Designing a minibinder for an Ig-like domain of MDGA2

An exposed β-strand poses two chemical problems for a binder: its backbone needs hydrogen-bond partners, and the greasy side chains beside it need cover from water. The site on this target, an Ig-like domain of rat MAM domain-containing glycosylphosphatidylinositol anchor protein 2 (MDGA2), presented two such stretches. None of these binders was made or assayed, so every structure and outcome is a prediction.

Target sequence: PDPYHKDDNIQIGREVKISCQVEAVPSEELTFSWFKNGRPLRSSERMVITQTDPDVSPGTTNLDIIDLKFTDFGTYTCVASLKGGGISDISIDVNIS

Starting binder, 82 residues: SLEKEAKDYIKEIADEYRSEGYSVLKQSATIEFDGNVWEPTFIKAEKDGKVIVPVLILYNGEEIKKLFPQKDGNRLSFDLPN

Here is the predicted structure of the unmutated complex.
């Protein structure tokens, strides 16, 4: 087989990184949830959910979509919740299509 | 810088809503794709069930797409360009 097929496939290896940050006063009471098309999203080989070191970027969660495929198209939602706050959950939708 | 001007604008809006008695959260995202970076910033201002969601978007740290601080919708939405 052709040894150069790896190079020809760079579009399949595309990566989408979504970082979501909330500036909230009681940062220790902040939690994040990720959703795809309204359903809870779990970390997997190609969908990596992490938290940034609070000393570097407090209140920051990350979703890395690795090796993007057509089945990854959809709406990704980052929901931030503050325990005991006087404000409803806030969310950001990122539409990939 | 345009980035500083954009962040100052967002702070000014948030402070205005706080002065009117709204509870305010600022949420932003950074989307990196294909060598490009978008940074949408959303403010949720809530008072007595009313919700206001202003939007500001930076592109590669420079372009400002200033959307009006608006009182519509329950969702903050960003479409990744193809």
């Amino acid at each position: 087989p052709d040894p150069y097929h790896k190079d020809d496939n760079i579009q399949i290896g595309r990566e989408v990184k979504i970082s979501c940050q909330v500036e909230a006063v009681p940062s220790e009471e902040l939690t994040f949830s990720w959703f795809k098309n309204g359903r809870p999203l779990r970390s997997s080989e190609r969908m990596v959910i992490t938290q940034t070191d609070p000393d570097v970027s407090p209140g920051t969660t990350n979703l890395d979509i690795i090796d993007l495929k057509f089945t990854d198209f959809g709406t990704y939602t980052c929901v931030a919740s503050l325990k005991g706050g006087g404000i409803s959950d806030i969310s950001i939708d990122v539409n990939i299509s | 810088s345009l980035e500083k001007e954009a962040k100052d604008y967002i702070k000014e809006i948030a402070d205005e809503y706080r002065s009117e008695g709204y509870s305010v959260l600022k949420q932003s995202a950074t989307i990196e794709f294909d060598g490009n970076v978008w940074e949408p910033t959303f403010i949720k201002a809530e008072k007595d069930g009313k919700v206001i969601v202003p939007v500001l978007i930076l592109y590669n740290g420079e372009e400002i797409k200033k959307l009006f601080p608006q009182k519509d919708g329950n969702r903050l939405s960003f479409d990744l360009p193809n």

At the start, the binder's first strand paired with the target's backbone from K17 to E23, while binder residues 76 to 80 ran along the target's D93 and N95. Binder side chains covered the target's I18, V22, I90, I92 and V94. A script chose the edits, and each candidate was built on, and compared with, the best design so far. Below, edited residues are always the binder's, and the residues they touch are the target's.

1. The first edit was Q27M, in the first strand, where glutamine lay against the target's C20, V22, I90 and I92. The candidate was predicted to bind far more tightly and became the best design so far. Methionine touched V22, C78, I90, S91 and I92. This largely nonpolar pocket probably suited a flexible thioether better than an amide, which is costly to strip of water.

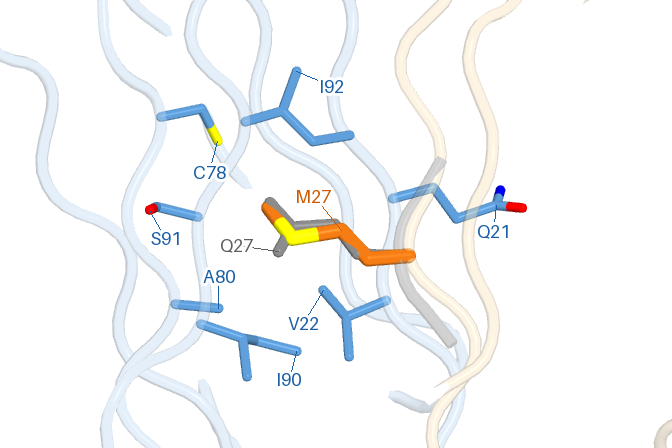
Q27M beside the target's V22, C78, I90 and I92, with the old side chain gray, the new one orange and target residues blue. Throughout, dashed lines are the polar contacts of just the one model drawn; some don't hold up in repeat predictions, and the text doesn't count them.

2. Next came D34N, F78L and L80Y. Loop residue D34 had a salt bridge to R14, F78 made backbone hydrogen bonds to D93 and N95, and L80 rested on V16 and I96. By the model, binding became much less likely. The backbone bonds survived, but the salt bridge and both nonpolar contacts of position 80 vanished, and any of these losses could have mattered.

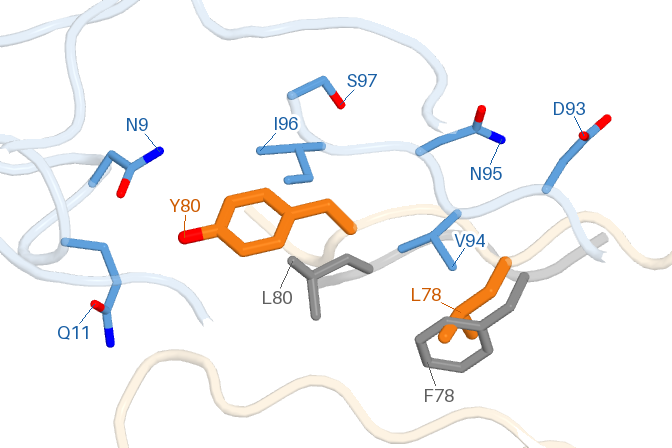
L80Y and F78L near the target's D93, N95 and I96.

3. E32M, F33M and F78W were tried together. In the first strand, E32 paired with K17's backbone and F33 lay against R14, V16 and L68; F78 paired with D93 and N95. Predicted binding weakened. The pairing held and M32 gained contact with K17, but M33 reached only V16, perhaps covering that patch less well than a flat ring.

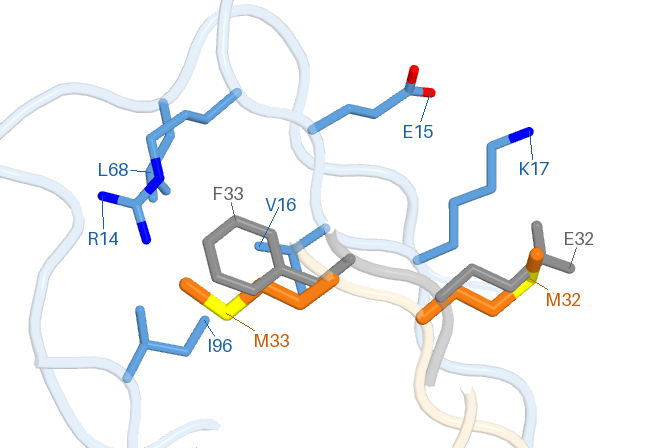
F33M and E32M with the target's R14, V16, K17 and L68.

4. T30I changed a first-strand residue that held S19 through its backbone. The model found binding about as likely as before, and the edit was set aside. Isoleucine kept that bond and added nothing, as might be expected when one β-branched residue replaces another in a backbone role.

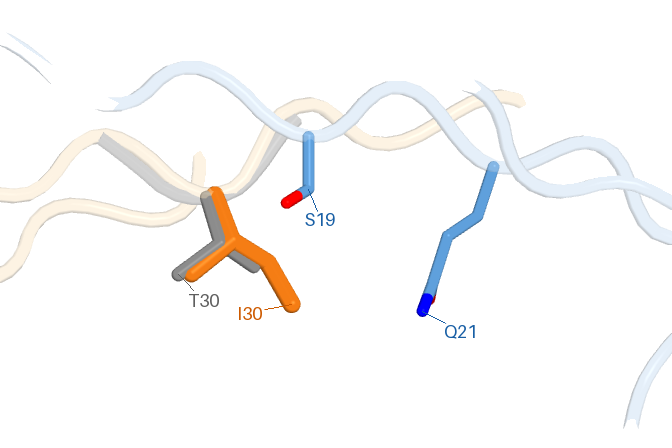
T30I opposite the target's S19 and Q21.

5. This candidate combined R18N, in the helix, with V24I and I31T, in the first strand. R18 leaned on the target's V25, V24 grazed E23 to V25, and I31 covered I18 and V94. Predicted binding hardly moved, and the edits were dropped. N18 and T31 made only faint contacts, while I24 gained a backbone bond to V25, so gains and losses may have cancelled.

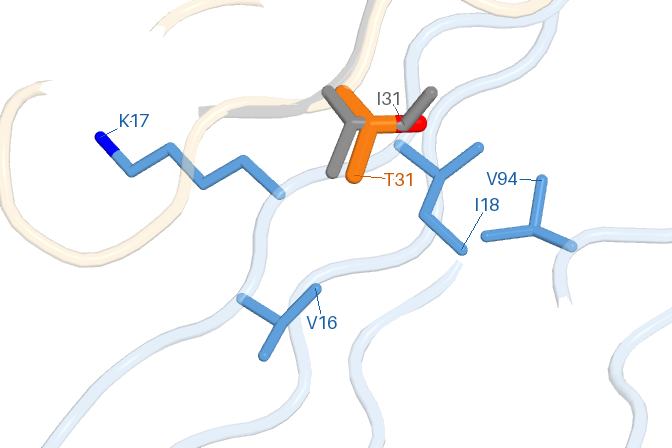
I31T near the target's V16, I18 and V94.

6. M27S replaced the methionine that sat among the target's V22, C78, I90, S91 and I92. The candidate was far less likely to bind, by the model, which could not place it on the target with confidence. Serine is short and polar, and presumably left the pocket unfilled.

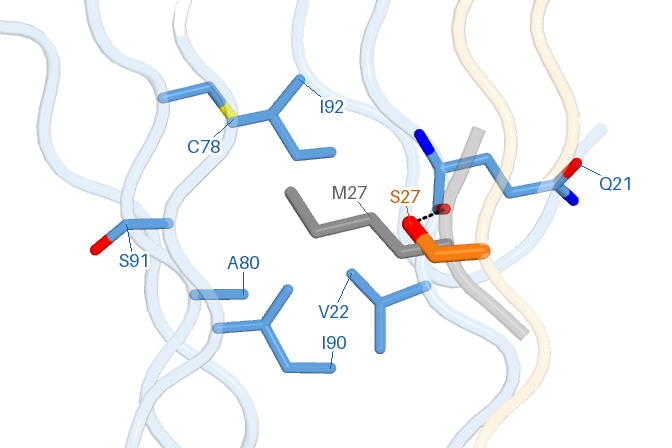
M27S with the target's V22, C78, I90 and I92.

7. P40F and F42Y, in the second strand, came with F78M. P40 had only brushed I92, F42 covered I90, S91 and I92, and F78 paired with D93 and N95. Much weaker binding was predicted. F40 now pressed on I92, while Y42 bonded to S91's backbone but lost I92, and M78 lost the bond to D93. Crowding by the new ring or looser strand pairing could have been responsible.

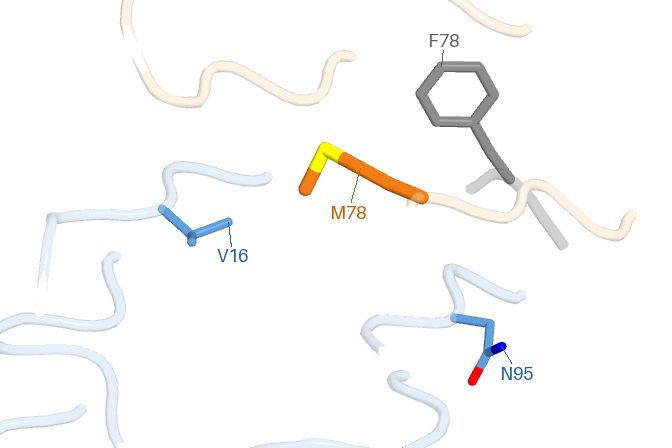
F78M near the target's V16 and N95, with the old binder laid onto the new pose.

8. F42L alone removed the ring lying over the target's I90, S91 and I92. This made binding less likely, by the model. Leucine kept both isoleucines but lost S91, which suggested that a broad aromatic face covered this stretch better.

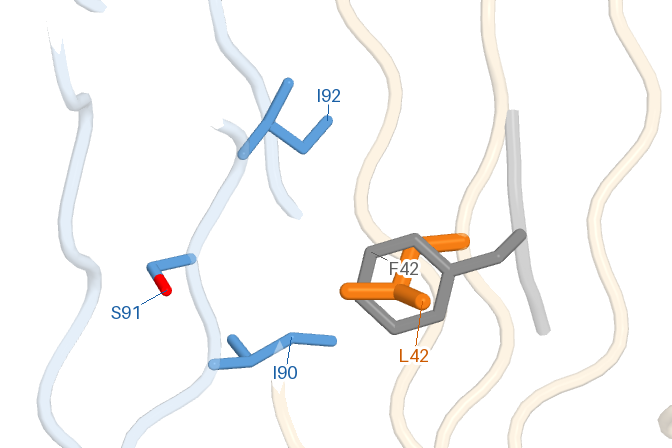
F42L against the target's I90, S91 and I92.

9. The next edits were I31Y, F33H and S77T. I31 had covered I18 and V94, F33 had touched R14, V16 and L68, and S77, in the sixth strand, had hydrogen-bonded to N95. Predicted affinity fell sharply. Y31 kept only I18, H33 scarcely reached R14, and T77 switched to D93. The binder's E32 also lost its backbone bond to K17, so this end of the strand may have peeled away.

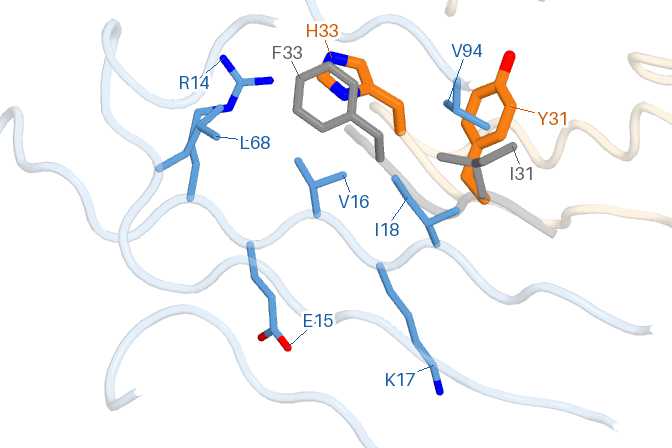
F33H and I31Y with the target's R14, V16, I18, L68 and V94.

10. S23W, in the first strand, joined the loop edits N74Y and L80T. S23 had no stable contact at this stage, N74 paired with S91's backbone, and L80 rested on V16 and I96. The model expected weaker binding. Tryptophan spread across V25, P26, E28, L82, G86 and I87, but Y74 lost the backbone bond and T80 lost V16. The binder's M27 also slipped off the target's C78, so new surface at the rim may have cost fit in the centre.

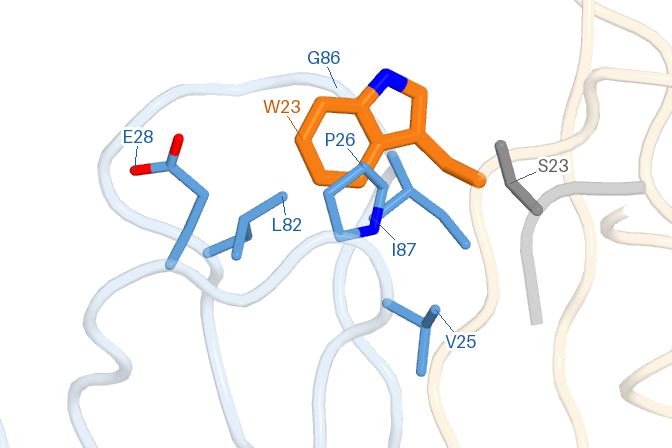
S23W among the target's V25, P26, L82 and I87.

11. I31V, F78E and L80I altered the residues that touched I18 and V94, paired with D93 and N95, and covered V16 and I96, respectively. Binding was much less likely, by the model. V31 kept only V94, E78 lost its backbone bonds, and I80 had no lasting contact. A carboxylate near the target's D93 may have helped undo the pairing.

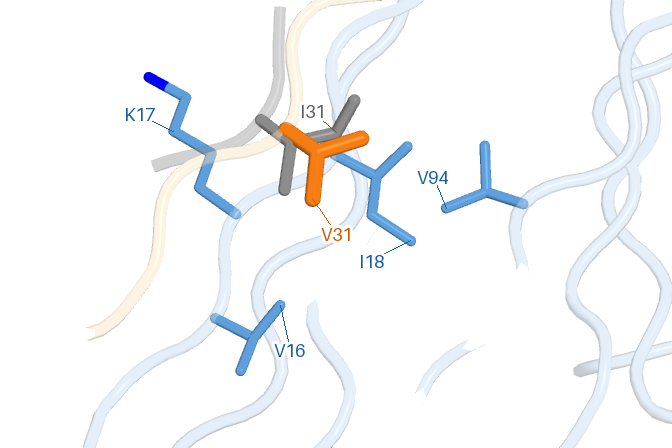
I31V near the target's I18 and V94.

12. F33L, F42M and F78H replaced three phenylalanines: one on R14, V16 and L68, one on I90 to I92, and one paired with D93 and N95. The candidate was predicted to bind more weakly. H78 kept its backbone bonds, but L33 touched only V16 and M42 only I90. Reduced coverage was a plausible cause, in line with candidates 3 and 8.

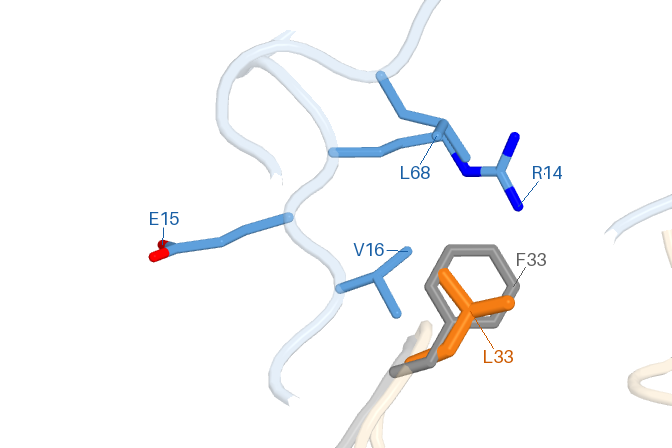
F33L with the target's R14, V16 and L68.

13. T30I and F42Y returned, now with K44R in the second strand. T30 paired with S19 and F42 covered I90 to I92, while K44 no longer held the contacts it had at the start. Tighter binding was predicted, and all three edits entered the best design so far. I30 kept its pairing, and Y42 retained the ring's contacts while bonding to S91's backbone. R44 bonded to the backbone of S88 and D89 and lay against S88 and I90. The added hydrogen bonds probably helped, though neither Y42 nor R44 was tested alone.

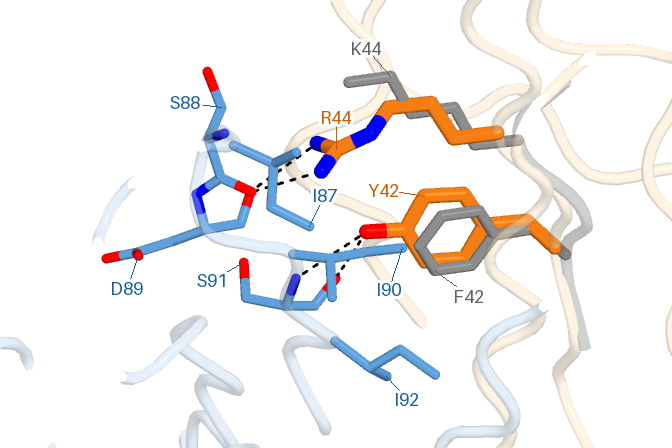
K44R and F42Y along the target's S88, D89, I90, S91 and I92.

14. R75Q removed a loop arginine that formed a salt bridge with the target's D93. Predicted binding was essentially unchanged, and arginine stayed. Glutamine hydrogen-bonded to S91 and D93, apparently an adequate substitute for the charge pair.

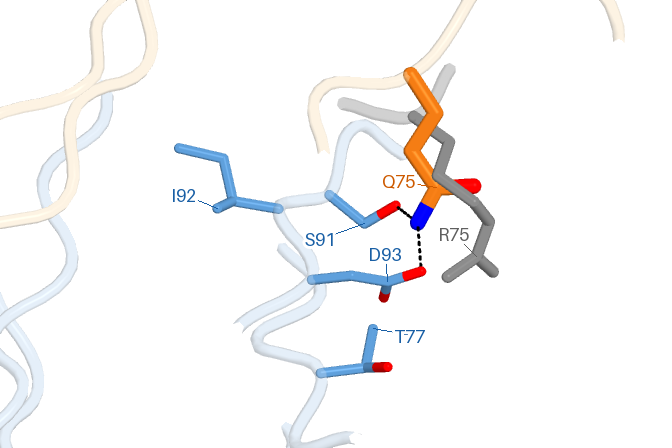
R75Q beside the target's S91 and D93.

15. L25F and I30F, in the first strand, came with R75K. L25 touched A24, I87 and I90, I30 paired with S19, and R75 bridged to D93. The model rated this candidate less likely to bind. F25 traded A24 for L82, F30 added side-chain contact with S19, and K75 kept the salt bridge. These contacts did not explain the decline.

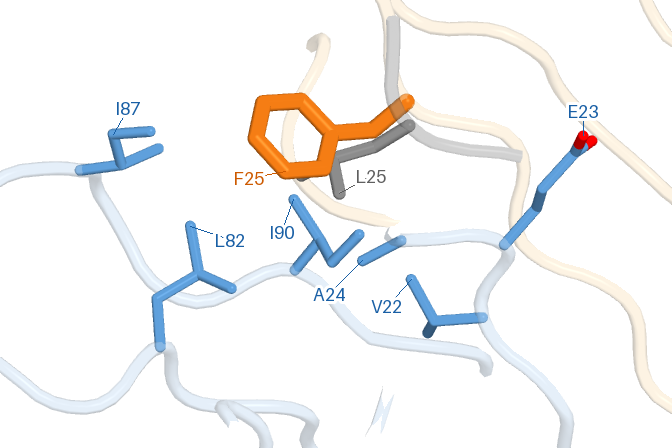
L25F near the target's A24, L82, I87 and I90.

16. E12K and E20K changed helix residues with no stable target contact, and S28G changed a first-strand residue paired with Q21's backbone. The candidate was predicted to bind more tightly and became the best design so far. Glycine kept the pairing and neither lysine settled on the target, so the contacts offered little explanation. Added positive charge may have suited this net acidic domain, but that was not separated from the glycine's effect.

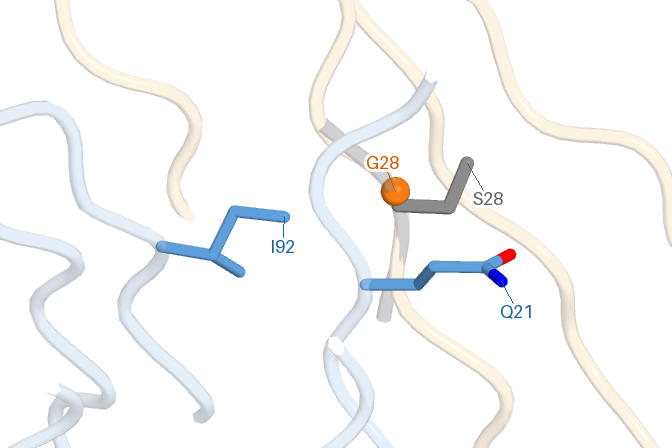
S28G with the target's Q21 and I92.

17. A29L and E32K, in the first strand, were combined with the loop edit L76F. A29 and L76 both touched I92, L76 also paired with D93, and E32 paired with and lay against K17. Predicted binding dropped steeply. L29 reached C20, I92 and V94, but F76 lost I92, and K32 kept only its backbone bond. The binder's M27 lost C78 and S91, and its I31 lost I18. Extra bulk may have wedged the surfaces apart, and K32 may have repelled K17.

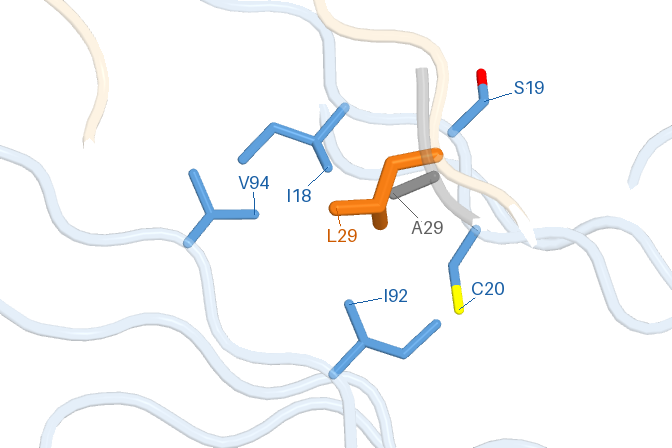
A29L among the target's C20, I92 and V94.

The best design overall was candidate 16, carrying E12K, E20K, Q27M, S28G, T30I, F42Y and K44R. It was predicted to bind far more tightly than the starting binder, with a confidently modelled interface.

Final binder: SLEKEAKDYIKKIADEYRSKGYSVLKMGAIIEFDGNVWEPTYIRAEKDGKVIVPVLILYNGEEIKKLFPQKDGNRLSFDLPN

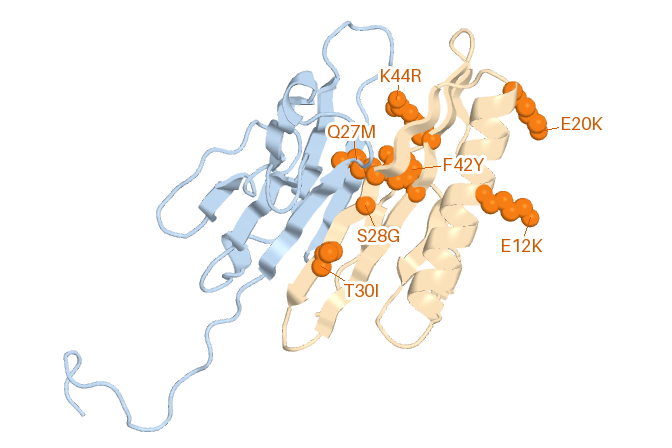
The final complex, with the target pale blue, the binder pale orange and the side chains that differ from the start shown as orange spheres.

The predictions favored a binder that paired with both target stretches, K17 to E23 and D93 to N95, and filled the nonpolar surface between them. The clearest preference was at binder position 27, for a long, flexible, nonpolar side chain reaching the target's V22, C78, I90 and I92. Position 42 did best with an aromatic ring over the target's I90 to I92, and tyrosine there, together with arginine at 44, supplied hydrogen bonds to the target's backbone at S88, D89 and S91.

Evidence from combined edits also favored keeping the binder's F33 on the target's R14, V16 and L68, its L80 on V16 and I96, and its F78 in the paired strand. Binder position 30 accepted threonine or isoleucine, and position 75 arginine or glutamine. The predictions argued against a polar residue at binder position 27, losing the ring at 42 and, less certainly, adding bulk at 29 or 76, beside the target's I92. Extra contacts did not pay when the central packing or backbone pairing loosened.